A loop tryptophan stands out in the site that this nanobody covers on its target, a bacterial DUF5615 domain-containing protein. A helix and a stretch of β-strand also contribute to the site. Nothing here is measured: all structures and binding outcomes are computational predictions.

Target sequence: MKILFDQGTPVPLRLALSGHDVATAAELGWSRLSNGELIAAAETSGFECMITTDQNLKYQQNLTQRKVAIVVLLSASWPRIRAHCETVLAAVESTPAGGYREVPIGQASR

Starting nanobody: DVQLVESGGGLVQPGGSLRLSCAASGFTFSRAPMSWFRQAPGKEREFIGAINTRGDSTYYADSEKGRFTISRDNSKNTLYLQMNSLRPEDTAVYYCAAIEFRGRRRNRLLEYWGQGTLVTVSS

Co-folded model of the target and the binder:
């Protein structure tokens, strides 16, 4: 699966997605794109999934006609996300094209 | 060896038009989504737009809507940027970029950039 991380998605998460092709917005020169621009550029470039931590995305964007699956992590905290990488991986792999999924992120392990 | 070589830049008067070319070699051009960027002196690199592998779908940054057109000719391994109604603020080095998706054991895309071609818009 071809996966894009937005600017708010922790880069180390890509190690949990080693079976997939991952790029960040920064690597592609897309750091300054608005959410709508980023989704459109991702669709045009053939990405299948975008991972974001922006929980307001669905209120800002019309997602009903998108071709890219969108997975929203409900925390931007890498320690919390790190403890739940298997949940993130499962969400990415189970979300169909054009689908939208929010992933609750629990507490970091102690 | 992957190469992206931009050409067609130069000096043009305000209100004029210019067509840039990006010649590609060393990868399968017809399977690579392509993009144009520019960088004005003292500014960060700015996204202009993107085109899919077949050339039948394009996306343009809101700031460039209506004046620029991206196209490609997969038989010639060439990407184009048609720029109309040019203004002095369009003065920049223009770059093409390619994304190569790989099915190998890597977890990232390969990205290639050209060296750029200078466009100067001045009277």
């Amino acid at each position: 699966m071809k996966i894009l991380f937005d600017q708010g998605t922790p880069v180390p998460l890509r190690l949990a997605l080693s079976g997939h092709d991952v790029a960040t917005a920064a690597e592609l020169g897309w750091s300054r794109l608005s959410n709508g621009e980023l989704i459109a550029a991702a669709e045009t470039s053939g990405f299948e999934c975008m991972i974001t931590t922006d929980q307001n995305l669905k209120y800002q964007q019309n997602l009903t006609q998108r071709k890219v699956a969108i997975v929203v992590l409900l925390s931007a905290s890498w320690p919390r996300i790190r403890a739940h990488c298997e949940t993130v991986l499962a969400a990415v792999e189970s979300t169909p094209a054009g689908g939208y999924r929010e992933v609750p992120i629990g507490q970091a392990s102690r | 060896d992957v190469q992206l070589v931009e050409s067609g830049g130069g000096l043009v008067q305000p209100g004029g038009s210019l067509r840039l070319s990006c010649a590609a070699s060393g990868f399968t051009f017809s399977r690579a989504p392509m993009s144009w960027f520019r960088q004005a002196p003292g500014k960060e690199r700015e996204f202009i737009g993107a085109i899919n592998t077949r050339g039948d779908s394009t996306y343009y940054a809101d700031s460039e809507k209506g004046r620029f057109t991206i196209s490609r000719d997969n038989s010639k391994n060439t990407l184009y940027l048609q720029m109309n109604s040019l203004r002095p603020e369009d003065t920049a080095v223009y770059y093409c970029a390619a994304i190569e998706f790989r099915g190998r054991r890597r977890n990232r895309l390969l990205e290639y950039w050209g060296q750029g071609t200078l466009v100067t818009v001045s009277s």

Numbering is sequential along each chain, with no antibody scheme. The tryptophan, target W30, rests against binder framework residues F37 and F47. Each variant is compared with the parent sequence, the best design so far, and its substitutions carry forward only if it ranks higher.

Binder E111, in CDR3, lies against target L28. Does the E111V variant retain, exceed or fall short of the starting design's predicted binding?

Result: It far exceeds it and becomes the parent sequence. V111 only grazes target E27 and L28, while binder F101 gains target D21 and binder I99 loses W30. The benefit may come from removing a negative charge beside an acidic and a hydrophobic residue.

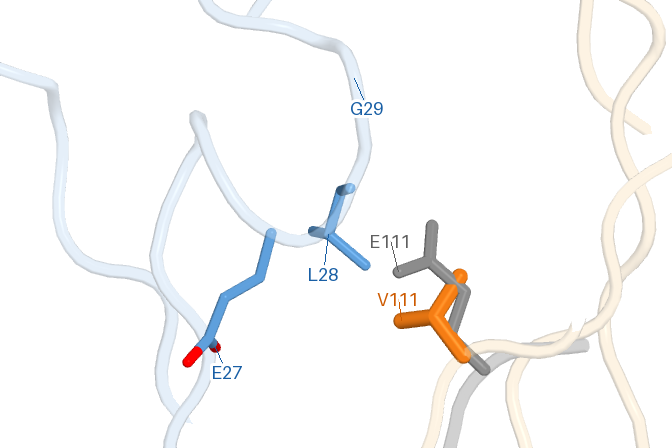
E111V near target E27, L28 and G29, with the old side chain gray, the new one orange and target residues blue. In every panel, a dashed line is a polar contact in that particular model; the text goes by what most predictions agree on, which may be fewer bonds.

In CDR3, N107 hydrogen-bonds to the target S18 backbone, and L109 contacts target V22, A23 and F47. Would N107G+L109M count as affinity-maturing?

Result: Yes, predicted affinity matures, and both substitutions are kept. G107 makes only glancing contacts. M109 touches target D21, A23 and F47 and forms a backbone hydrogen bond with V22. Flexible glycine may help the loop settle along this strand, though either substitution could be responsible.

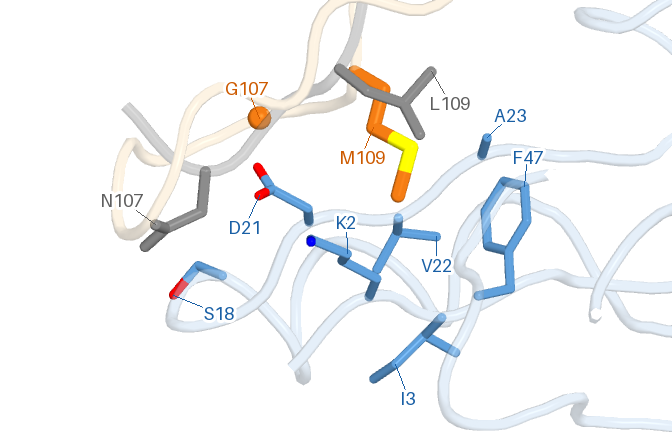
N107G+L109M with target S18, D21, V22, A23 and F47.

CDR3 residue R108 forms a salt bridge with target E27 but sits against the positive target R14. How does R108Y change affinity?

Result: It is predicted to leave it about unchanged. Y108 still touches R14, and relief from repulsion may offset the lost salt bridge.

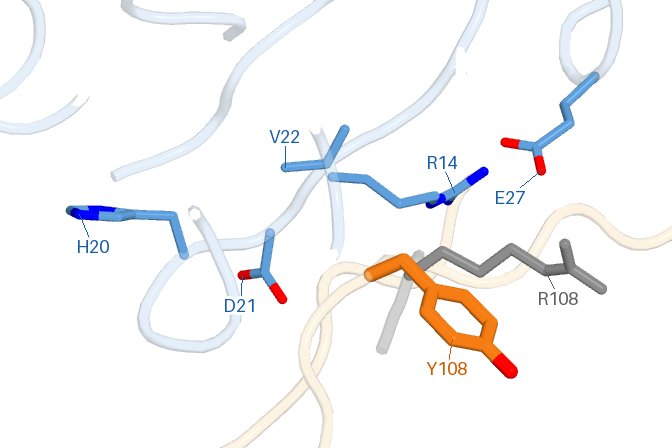
R108Y with target R14 and E27.

Y59, in CDR2, covers target helix residues E37, A40, A41 and T44, while binder M109 meets the strand and target F47. Does Y59S+M109V weaken or strengthen the binder's grip?

Result: It strengthens the modelled grip, and both substitutions enter the parent sequence. S59 touches A40 and hydrogen-bonds to T44, and V109 lies along target D21, V22 and A23. A short hydroxyl and a strand-favoring valine plausibly suit these surfaces, but their effects are not separated.

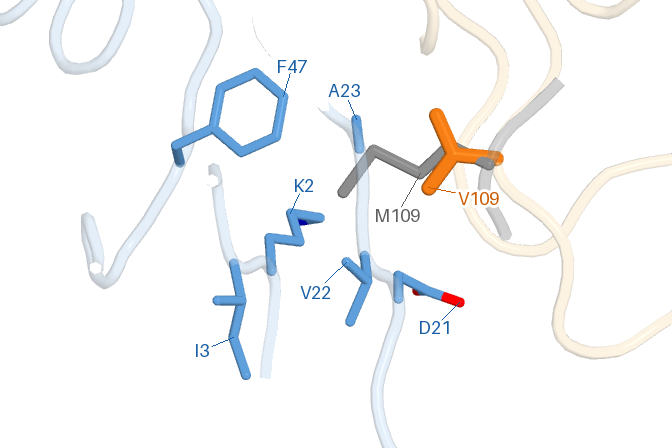
M109V with target D21, V22, A23 and F47.

Binder V109 now contacts target D21, V22 and A23. Does the V109L variant match, surpass or trail the parent sequence?

Result: It trails in predicted binding. L109 touches target A23 and F47 but gives up D21 and V22, suggesting that β-branched valine fits the strand better than the longer leucine.

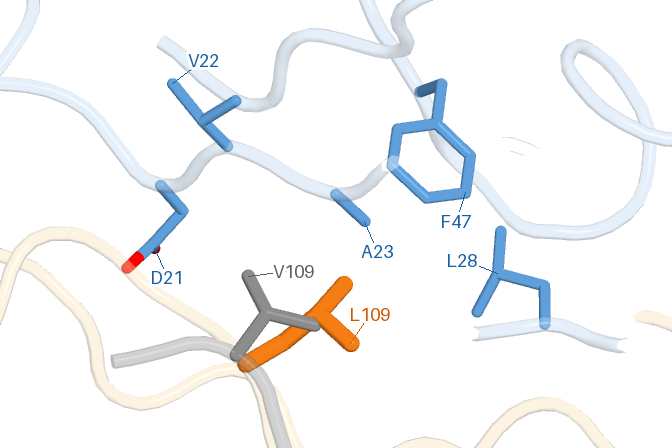
V109L with target D21, V22, A23 and F47.

P33, in CDR1, rests on target S45, and binder S59 hydrogen-bonds to target T44. Would P33A+S59Y mature affinity?

Result: No, it erodes predicted affinity. A33 still touches S45, and Y59 spreads across the helix without the hydrogen bond, while binder N52 loses T44. The cost may lie around T44, in the loss of proline's rigidity, or both.

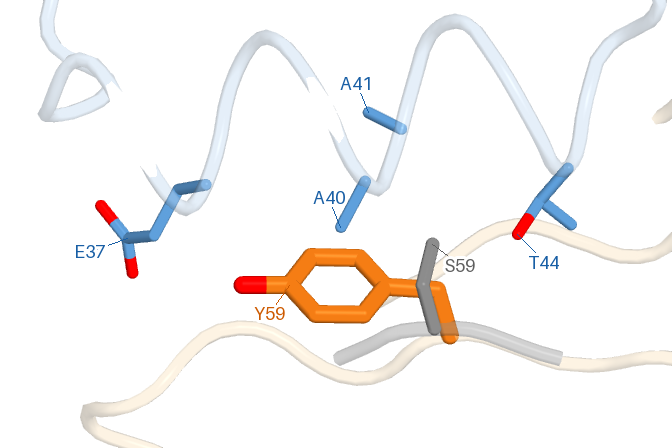
S59Y with target E37, A40, A41 and T44.

CDR2 residue S57 only brushes target T44. What does S57L do to affinity?

Result: Computed affinity stays about level. L57 settles against T44, and binder R106 gains a salt bridge with target D21. These added contacts do not explain the flat outcome.

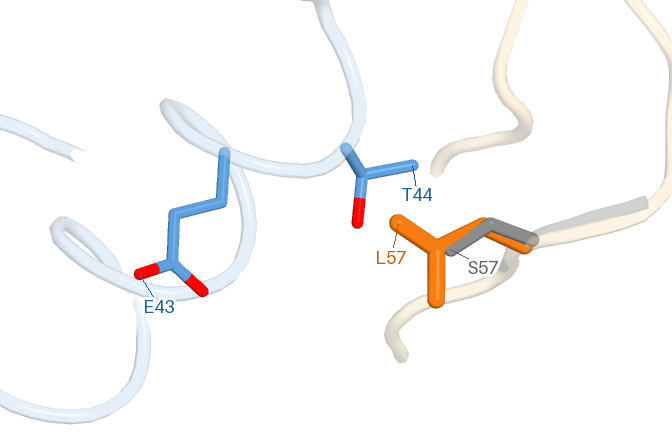
S57L with target E43 and T44.

I51 and T58, also in CDR2, scarcely reach target T44. Does I51L+T58S loosen or tighten the grip?

Result: Neither, the predicted grip is essentially unchanged. Both new residues remain at the fringe, where conservative substitutions probably matter little.

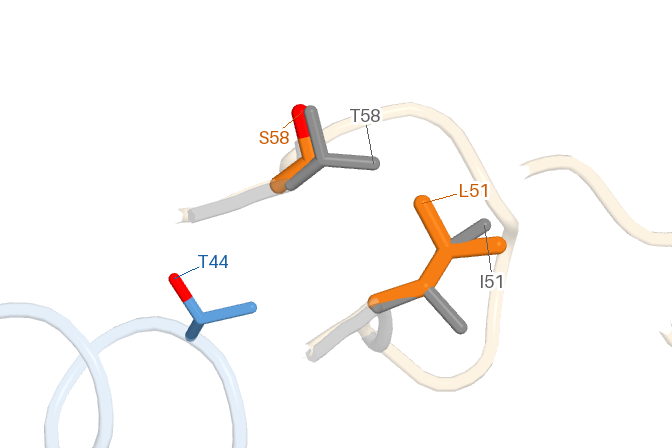
I51L+T58S with target T44.

Binder G107 skims target H20 and D21, and binder V109 lies along the strand. Does the G107N+V109L variant retain, exceed or fall short of the parent sequence's binding?

Result: It is predicted to fall short. N107 makes only faint contacts, and L109 again trades target D21 and V22 for F47. Leucine alone is unfavorable, so asparagine need not be at fault.

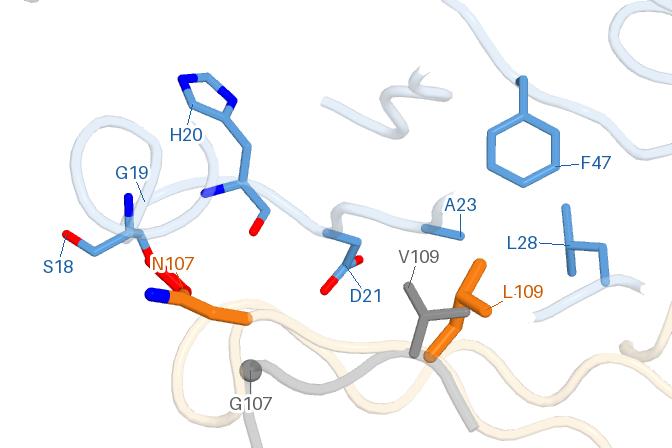
G107N+V109L with target S18, H20, D21, A23 and F47.

F101, in CDR3, presses against target K2 and F47, while binder S57 grazes target T44. Is S57G+F101G an affinity-maturing change?

Result: No, expected affinity declines. G57 stays marginal, and G101 has no lasting target contact. Losing the aromatic ring is the likelier cause, although two glycines could also loosen the loops.

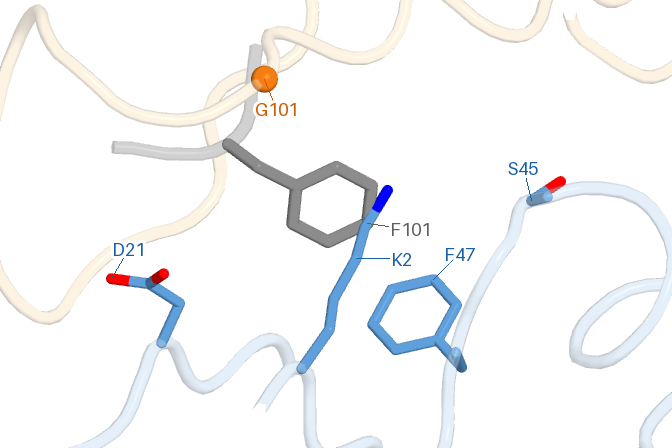
F101G with target K2, D21, S45 and F47.

Binder G107 has only slight contact with target H20 and D21. How does G107D change affinity?

Result: Modelled affinity is about the same. D107 brushes target R14, H20 and V22, and binder V109 loses its V22 contact. The new charge probably stays exposed enough to be tolerated.

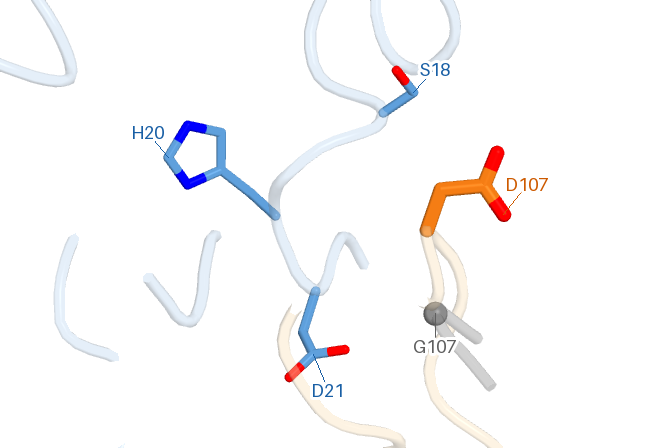
G107D with target S18, H20 and D21.

At the same lightly engaged glycine, does G107S weaken or strengthen the grip?

Result: Neither, the computed grip holds steady. S107 touches target S18 and forms a backbone hydrogen bond with target V22, gains perhaps balanced by reduced backbone freedom.

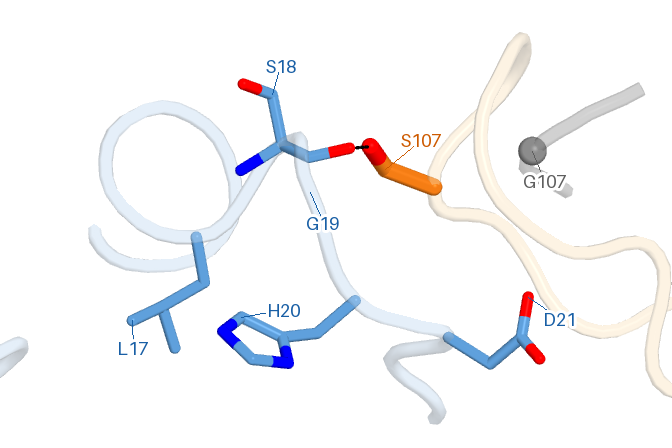
G107S with target S18, H20 and D21.

Binder P33 meets target S45, and binder V109 spans target D21 to A23. Does the P33Q+V109A variant match, surpass or trail the parent sequence?

Result: It trails far behind in predicted binding. Q33 hydrogen-bonds to the S45 backbone, while A109 makes a backbone hydrogen bond with V22 but loses valine's packing. The new bonds apparently cannot replace what proline, valine or both provide.

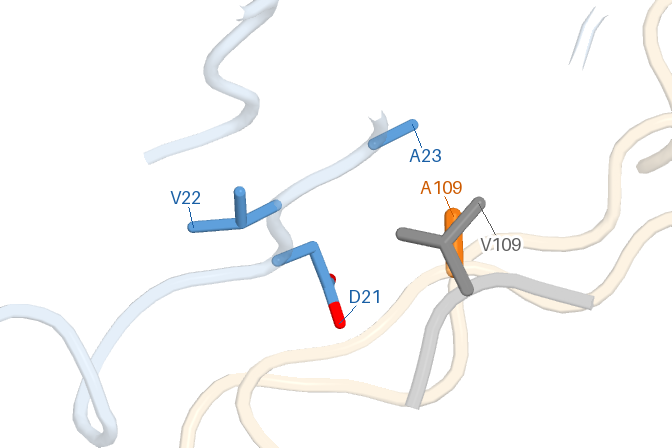
V109A with target D21, V22 and A23.

S35, in CDR1, just reaches target W30. Would S35D mature affinity?

Result: No, predicted affinity stays flat. D35 contacts and hydrogen-bonds to W30, but the cost of partly burying a charge may cancel the gain.

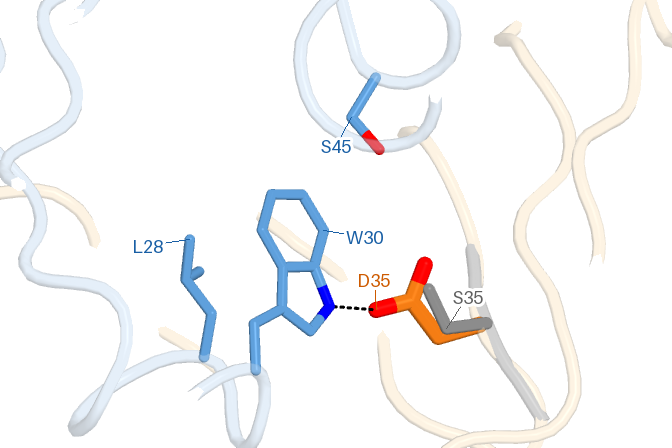
S35D with target L28, W30 and S45.

Binder S59 engages target A40 and T44, and binder G107 skirts target H20 and D21. How does S59E+G107Y affect affinity?

Result: It is expected to lower it. E59 touches A40 and T44 without the hydrogen bond, and Y107 finds no stable contact. The missing bond, an acid near target E37, or bulk in CDR3 could each contribute.

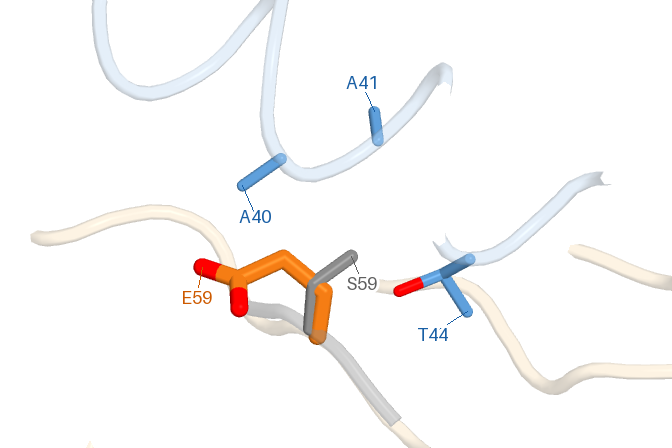
S59E with target A40, A41 and T44.

Binder P33 and S59 meet neighboring target helix residues, S45 and T44. Does P33N+S59G loosen or tighten the grip?

Result: It loosens the predicted grip greatly. N33 hydrogen-bonds to the S45 backbone, while G59 hardly reaches T44. Losing both proline's rigidity and serine's hydroxyl may unsettle this side of the interface.

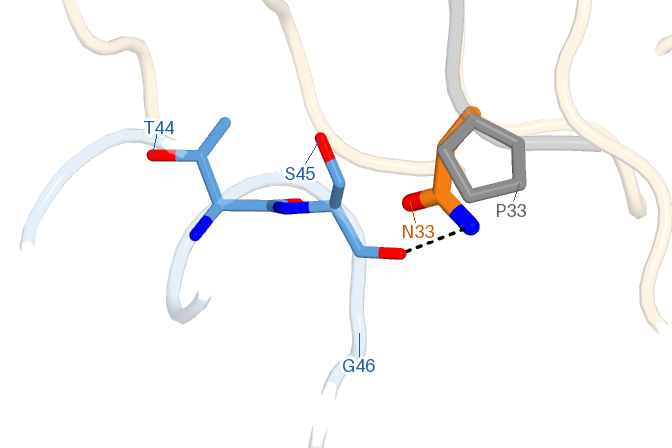
P33N with target T44, S45 and G46.

The best design overall carries Y59S+N107G+L109V+E111V and is predicted, with a confidently modelled interface, to bind far better than the start.

Final sequence: DVQLVESGGGLVQPGGSLRLSCAASGFTFSRAPMSWFRQAPGKEREFIGAINTRGDSTSYADSEKGRFTISRDNSKNTLYLQMNSLRPEDTAVYYCAAIEFRGRRRGRVLVYWGQGTLVTVSS

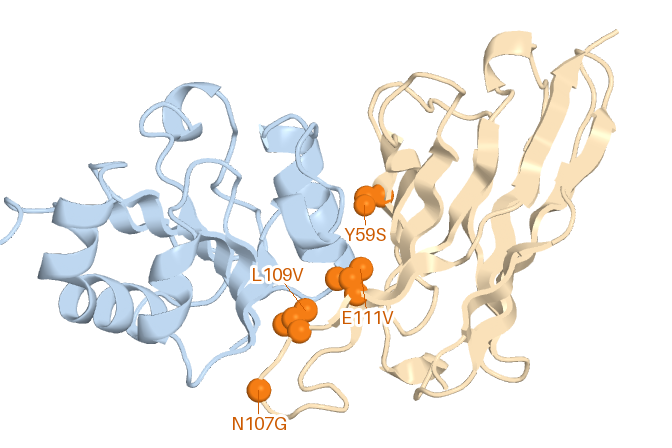
The final complex, with the target pale blue, the binder pale orange and side chains that differ from the start as orange spheres.

Against this target, the predictions favor a binder that surrounds target W30 with hydrophobic side chains, here binder F37, F47 and I99, and pairs binder E44 with target R32, although no variant tests these positions. The clearest preferences in the binder are valine over glutamate at 111, near target E27, and valine over leucine at 109, along the target strand.

Paired substitutions suggest keeping proline at binder position 33, a small hydrogen-bonding serine at 59 and an aromatic ring at 101. Position 107 accepts glycine, serine or aspartate. The predictions favor avoiding an acid at 111 and combinations that strip packing from 101 or 109, and they give little reason to add contacts at 35 or 57, where predicted binding stays level.